Scientist: The target is a bacterial DUF1844 domain-containing protein: MTDDKKAHTEDAGGKPQTSGSPPLPTINFATFIFSLNSSALVQLGMMEDPMTGQKTKNLPMAKQTIDVISMLEEKTRGNLDGDEAAMIKNILYDLRILYVKEKG

The starting binder is a nanobody: EVQLVESGGGVVQPGGSLRLSCAASGFTLSFFPISWVRQAPGKGPEWVSLITGITGFAFYADSVKGRFTISRDNSKNTLYLQMNSLRPEDTALYYCATDLGLFGPFRSSSQGTLVTVSS

Structure prediction before any mutation:
């Protein structure tokens, strides 16, 4: 009816509630480190594992993920812009605090 | 279960401002990094901003730096995105996410909140 829009090839067919999973965002350093951070938090038992729906600690795996992030920080030193460097440093600080807390 | 519910979208003129909200439940927001992502019509998703957990460090995509501010209110377990100096290219569905799908299933709200910037 709405056909007062003449070129409604781009129909207003409101699809606001269209479904499905969205496509994945493009990756960059920030989104990669964000994703590792999220995985570590699931492994720390701080959030439900999206595959199982359950919170389960896997401290050895969490430590491994934190060590991966730490290795990436070291290998990229001198090659990050200031915001990227601050981001990974803050993420490592947060994860190390949470690891110690969850380890007991 | 983890849930994220976005709100605050709407129609605004170029140069205008909006504040988006993302109410979180099923986890404590202050311990987790959380991100805003947007998807413009006909385009792939674009990461916009994130805030780290305990330290609360904010990080932004170059396309929004200086115009957008991410923040949170831990007492309400809610994330915010203040968007100033809006441009037509900021038109998109905005959603918050705790995972971007790189290492497991993507977890975000299925709804998002629509921002339209047009004269």
């Amino acid at each position: 009816m709405t056909d007062d829009k003449k070129a409604h090839t781009e129909d207003a067919g409101g699809k606001p509630q269209t479904s499905g999973s969205p496509p994945l965002p493009t990756i960059n350093f920030a989104t990669f480190i964000f994703s590792l951070n999220s995985s570590a938090l699931v492994q720390l038992g701080m959030m439900e594992d999206p595959m199982t729906g359950q919170k389960t600690k896997n401290l050895p795996m969490a430590k491994q993920t934190i060590d991966v992030i730490s290795m990436l920080e070291e290998k990229t030193r001198g090659n990050l812009d200031g915001d990227e460097a601050a981001m990974i440093k803050n993420i490592l600080y947060d994860l190390r605090i949470l690891y110690v807390k969850e380890k007991g | 279960e983890v849930q994220l519910v976005e709100s605050g979208g709407g129609v605004v003129q170029p140069g205008g401002s909006l504040r988006l909200s993302c109410a979180a439940s099923g986890f404590t927001l202050s311990f987790f990094p959380i991100s805003w992502v947007r998807q413009a019509p006909g385009k792939g998703p674009e990461w916009v901003s994130l805030i780290t957990g305990i330290t609360g460090f904010a990080f932004y995509a170059d396309s929004v730096k200086g115009r957008f501010t991410i923040s949170r209110d831990n007492s309400k377990n809610t994330l915010y995105l203040q968007m100033n100096s809006l441009r037509p290219e900021d038109t998109a569905l905005y959603y918050c996410a705790t995972d971007l799908g790189l290492f497991g299933p993507f977890r975000s709200s299925s709804q998002g909140t629509l921002v339209t910037v047009s004269s």

Where do they meet?

Colleague: Mainly on the target's helices, around F34 and from D83 to L98, and on its loops around P25 and M47. The site is largely hydrophobic, with polar contacts at target S38, D83, N90 and D94. Numbering is sequential along each chain, so it follows no antibody scheme. All structures and outcomes here are computed, and experiments might show something different.

Scientist: The starting design is our incumbent, the one to beat. Its L100 rests against target P25, T31 and F34. Is L100A a predicted improvement or a regression?

Colleague: A regression. The mutant has no reliable pose, so its contacts can't be read. Alanine is probably too short to cover the hydrophobic patch that leucine reaches.

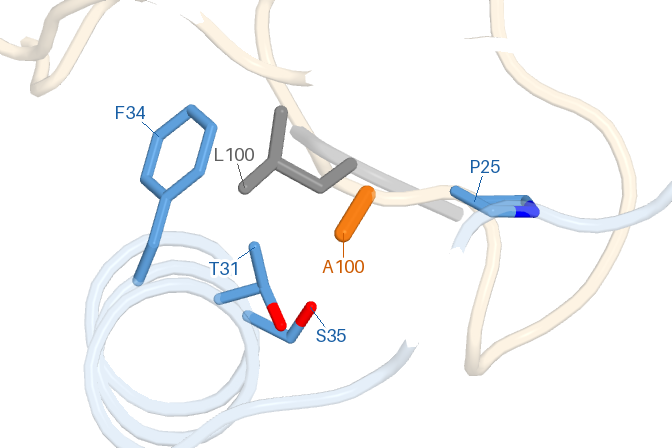
L100A beside target P25, T31, F34 and S35, with the old side chain gray, the new one orange and target residues blue. Dashes in these pictures mark polar contacts in a single prediction; the description keeps to bonds found in a majority of the models.

Scientist: Binder F57 touches target A86, M87 and N90, and binder F103 touches target F32, S35 and L36. Is the mutant with F57Y and F103Y a stronger binder?

Colleague: No, it's predicted to be weaker. The pose shifts, and binder Y57 and D99 gain hydrogen bonds to target D83 and S35, respectively, but Y103 finds no lasting contact. Its hydroxyl may be unwelcome in a mostly nonpolar spot, though the two mutations can't be judged separately.

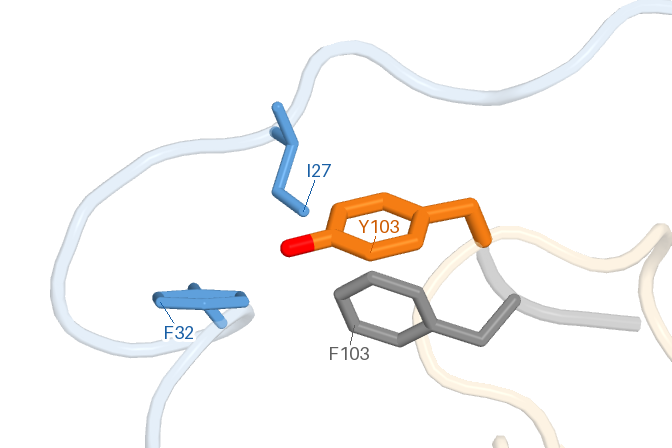
F103Y near target I27 and F32, with the old binder laid onto the new pose.

Scientist: Binder F31 lies against target M46 and L98, and binder F32 against target L41, M46 and M47. With F31Y and F32I, would the complex be more or less stable?

Colleague: More stable, as modelled, so this becomes the incumbent. Y31 keeps both partners, I32 keeps L41 and M47, and binder V2 gains target E48. Isoleucine may fit this methionine-rich patch more comfortably, but either mutation could be responsible.

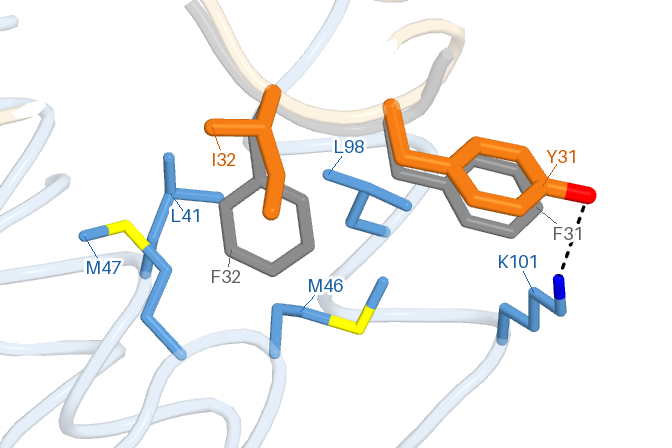
F31Y and F32I with target L41, M46, M47, L98 and K101.

Scientist: Binder I54 makes a backbone hydrogen bond to target D94 and nestles against D94, I97 and L98. Does the I54R mutant hold on more tightly?

Colleague: Seemingly not; its predicted grip loosens. R54 retains only the backbone bond. Binder G53 loses its own bond to D94, while Y31 and I32 part from target L98 and L41, respectively. Even beside an aspartate, this position appears to need hydrophobic packing more than positive charge.

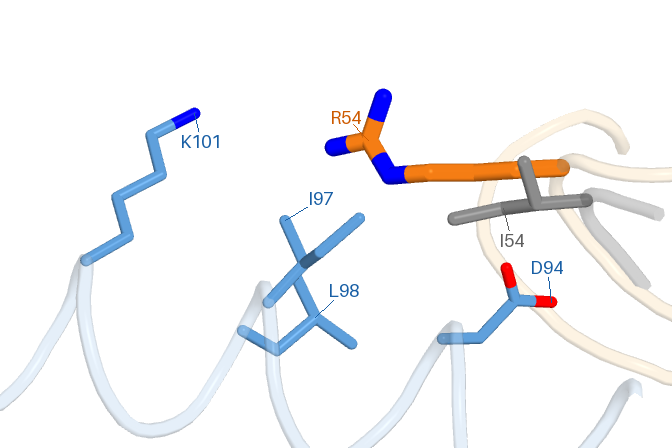
I54R with target D94, I97, L98 and K101.

Scientist: Binder L102 sits against target I27, F32 and S35. What is the expected affinity change for L102F?

Colleague: None to speak of, so leucine stays. In a shifted pose, the ring keeps target I27 and S35 and trades F32 for L24, P25 and T31. One hydrophobic arrangement apparently substitutes for another.

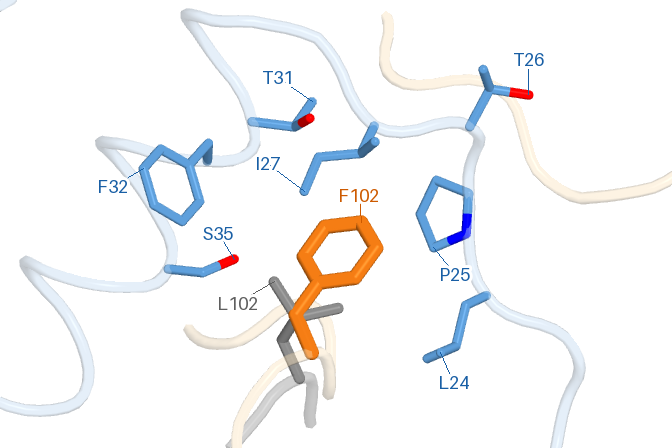
L102F among target L24, P25, I27, T31, F32 and S35.

Scientist: Take that same leucine, with the same partners. For binding, is L102P an improvement or a regression?

Colleague: A predicted regression. Proline only grazes target I27 and S35. It probably lacks the reach that leucine and phenylalanine share, and it also constrains the backbone.

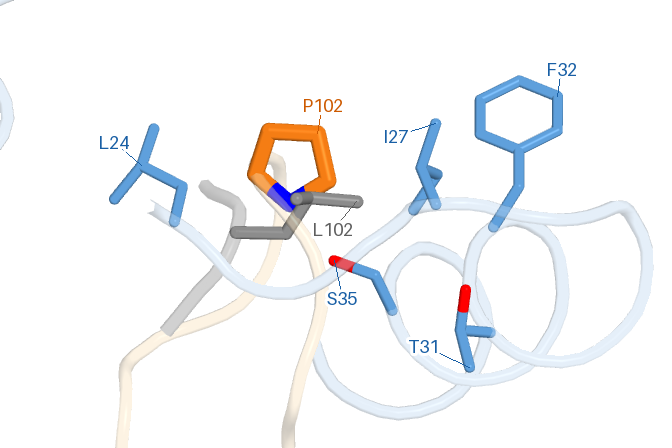
L102P with target L24, I27, T31, F32 and S35.

Scientist: In the incumbent, L100 touches target T31 and F34, and P105 touches target M51. Do L100Y and P105Q together make a stronger binder?

Colleague: No, a weaker one, by prediction. The pose moves, Y100 just brushes target S35, and Q105 has no consistent partner. Binder L102 and F103 both lose S35. Tyrosine may be too bulky where alanine seems too small, but the glutamine could also account for the loss.

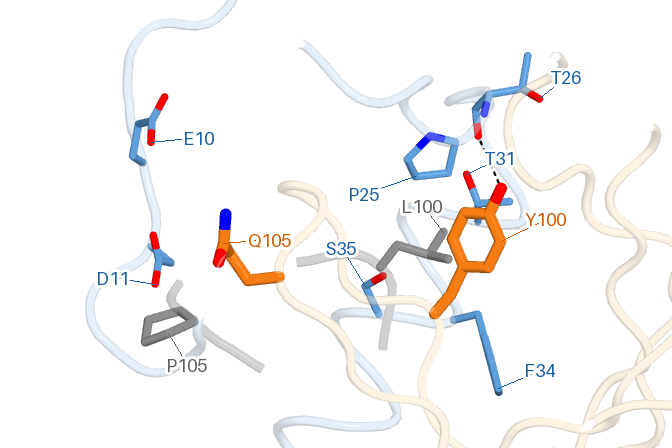
L100Y and P105Q with target residues including P25, T31, F34 and S35.

Scientist: Binder G53 hydrogen-bonds through its backbone to target D94, and binder G101 lightly touches target L24. Would G53H with G101M make the complex more or less stable?

Colleague: Far less stable in the prediction, and no trustworthy pose emerges. Glycine allows close approaches and backbone angles that other residues resist, so either new side chain could be disruptive.

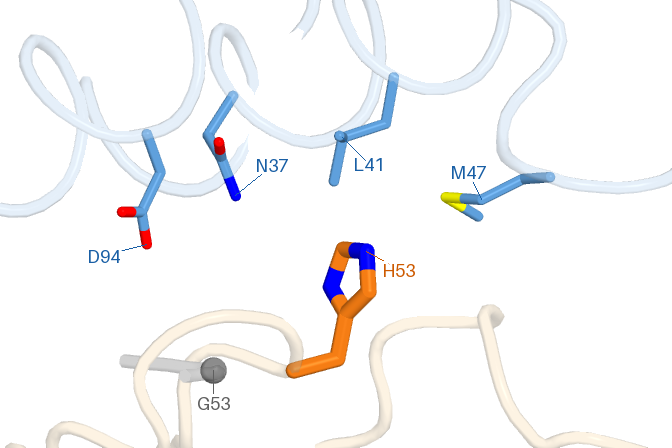
G53H with target N37, L41, M47 and D94.

Scientist: Binder T98 contacts target M47 and makes a backbone hydrogen bond to target S38. Does T98I tighten the hold?

Colleague: Seemingly not; the modelled grip stays similar, and threonine remains. Both contacts survive, plausibly because the bond uses the backbone and both side chains branch alike. Binder P33 and F106 gain target I91 and P50, respectively, while binder V2 loses E48.

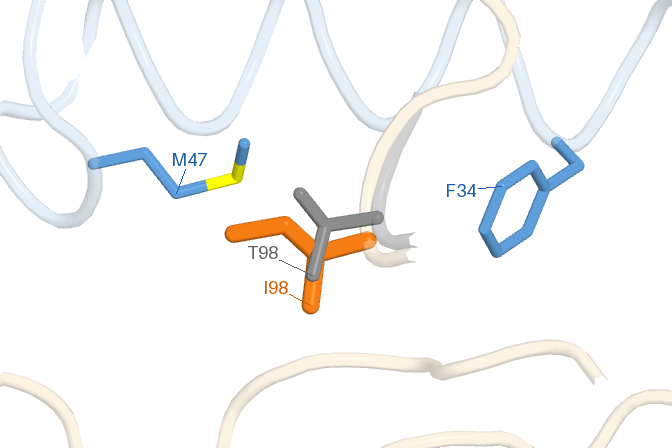
T98I with target F34 and M47.

Scientist: Back to binder P105, against target M51. What affinity change is expected from P105Q alone?

Colleague: A decrease. Glutamine again settles on nothing, and the pose shifts, so this mutation is unfavorable even without L100Y. Proline probably both shapes the binder's loop and offers the methionine a nonpolar surface.

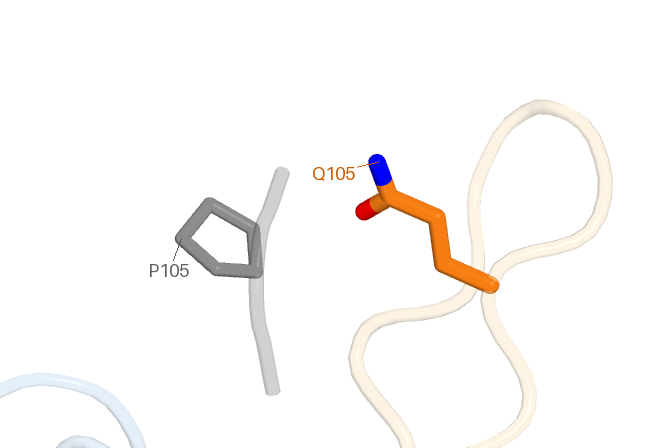
P105Q, with the old binder laid onto the new pose and no target residue close enough to draw.

Scientist: Binder T55 fits against target N90, Y93 and D94, hydrogen-bonding to N90 and D94, with a backbone bond to D94 too. Does T55N improve binding or set it back?

Colleague: It's predicted to set it back. N55 keeps only the bond to N90, and binder G53 also lets go of D94. Threonine's compact pairing of hydroxyl and methyl seems to provide a geometry that the longer amide can't reproduce.

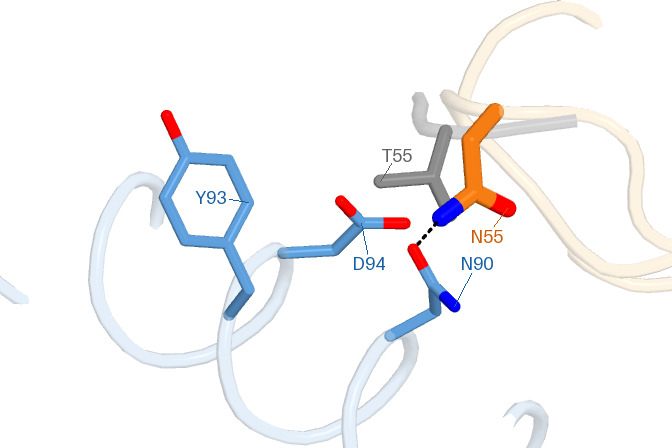
T55N with target N90, Y93 and D94.

Scientist: Binder F59 covers target A30, D83, E84 and M87. Is the F59R mutant a stronger binder?

Colleague: No, it's computed to be weaker. Arginine forms a salt bridge with target D81 but gives up E84 and M87, and binder G53 loses its bond to D94. A salt bridge competing with water may not repay the lost aromatic packing.

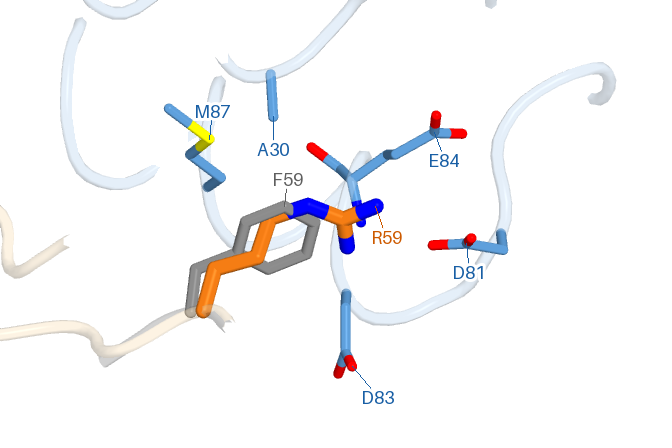
F59R with target A30, D81, D83, E84 and M87.

Scientist: Binder F57 still lies across target A86, M87 and N90. With F57G, would the complex be more or less stable?

Colleague: More stable, as predicted, and F57G joins F31Y and F32I in the incumbent. Glycine hardly reaches N90, and binder T55 loses its hydrogen bond there. However, binder T52 now meets N90, and P33 meets target I91. Removing the ring may let these neighbors settle against the helix.

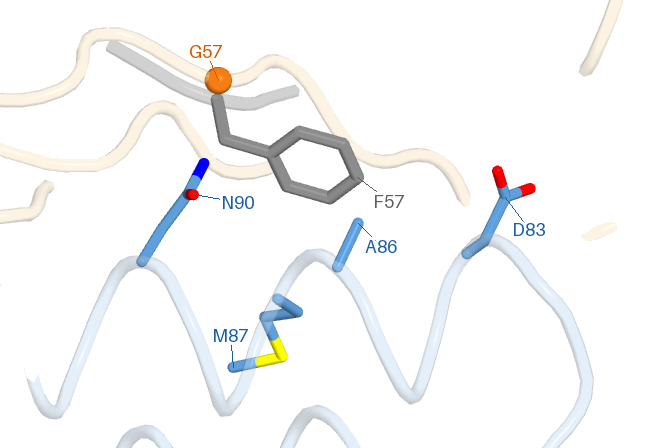
F57G with target D83, A86, M87 and N90.

Scientist: Binder T55 retains its bonds to target D94 and its packing with N90, Y93 and D94. Does the T55H mutant hold on more tightly?

Colleague: Seemingly not; its computed grip loosens greatly. Histidine keeps Y93 and a hydrogen bond to D94, but loses the backbone bond and the other packing. Binder P33 and W47 also leave target I91 and A30, respectively. As with asparagine, a larger polar group seems to fit poorly.

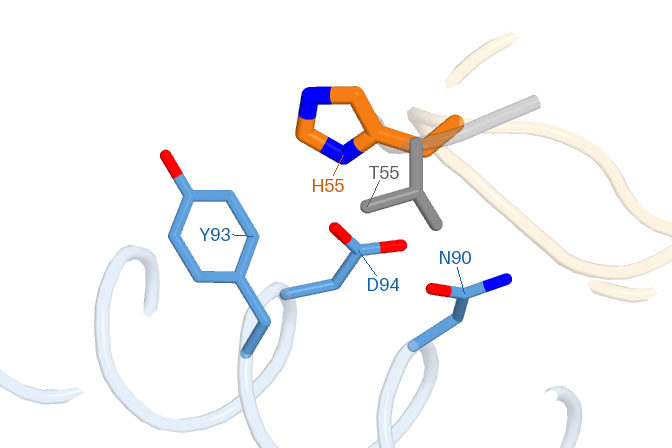
T55H with target N90, Y93 and D94.

Scientist: Binder G57 only skims target N90. What is the expected affinity change for G57L?

Colleague: A large decrease. Leucine does pack against N90, but binder T52 loses both N90 and I91, and P33 loses I91. Like phenylalanine, it seems to make its own contact at its neighbors' expense.

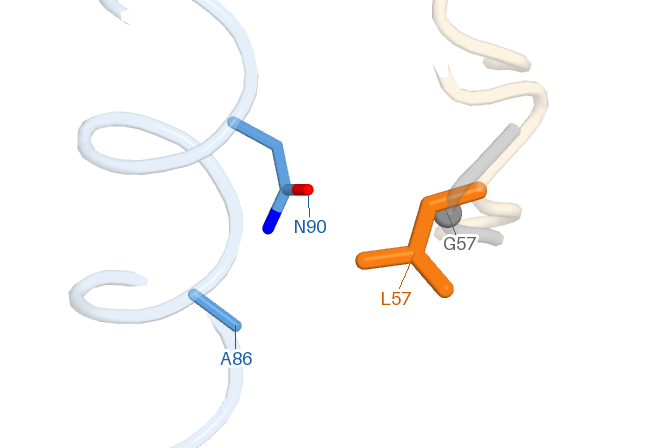
G57L with target A86 and N90.

Scientist: Binder P33 touches target F34, N37 and I91. Is P33A an improvement or a regression over the incumbent?

Colleague: A predicted improvement, and it is carried forward. Alanine keeps only F34. Elsewhere, binder V2 and F27 gain target M47, and V2 forms a backbone hydrogen bond to E48. Binder E1 no longer sits near the like-charged E48, though L102 loses target P25 and T31. The benefit looks indirect, perhaps from a less constrained backbone seating the binder better.

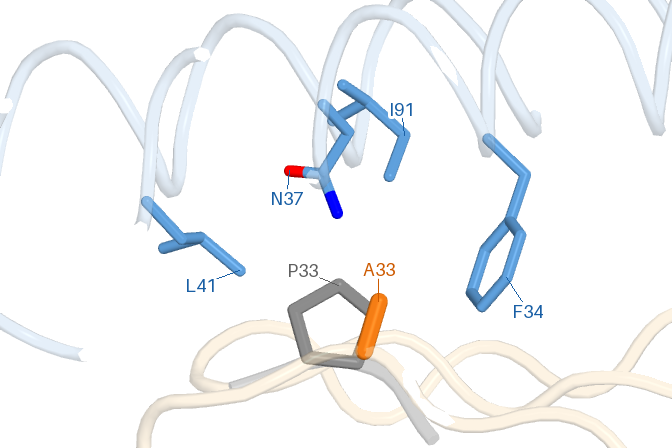
P33A with target F34, N37, L41 and I91.

Scientist: Which design ranks highest overall?

Colleague: The one carrying F31Y, F32I, P33A and F57G: EVQLVESGGGVVQPGGSLRLSCAASGFTLSYIAISWVRQAPGKGPEWVSLITGITGGAFYADSVKGRFTISRDNSKNTLYLQMNSLRPEDTALYYCATDLGLFGPFRSSSQGTLVTVSS

It is predicted to bind far better than the start, and its interface is modelled with confidence.

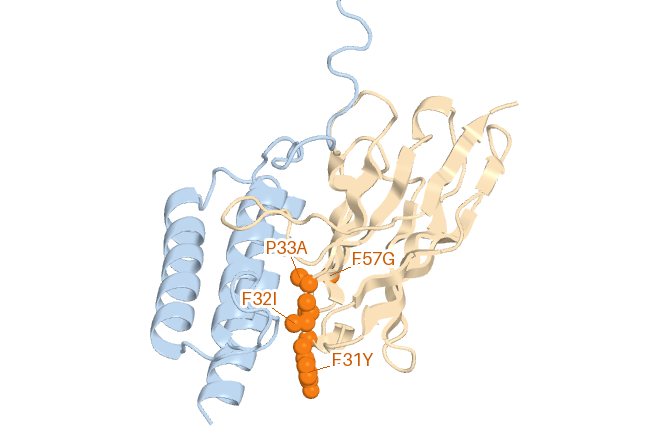
The final complex, with the target pale blue, the binder pale orange and side chains that differ from the start as orange spheres.

Scientist: So what does this target want from a binder?

Colleague: The predictions favor a close fit around target D94, with binder G53 supplying a backbone bond, a hydrophobic I54 reaching target I97 and L98, and a compact T55 both bonding and packing. They also favor nonpolar coverage: binder L100 on target F34, leucine or phenylalanine at 102 on target I27, P105 on target M51, and F59 on target M87. Binder F103 on target F32 and L36, and binder Y31 and I32 around target M46, look suitable too, though, as for G53, the evidence comes from paired mutations. Binder position 98 accepts threonine or isoleucine.

At binder positions 33 and 57, the predictions prefer the small alanine and glycine, respectively, despite the direct contacts given up. They argue against bulk at 55 or 57, shortening 100 or 102, and trading hydrophobic contacts for charged or polar side chains at 54, 59 or 105.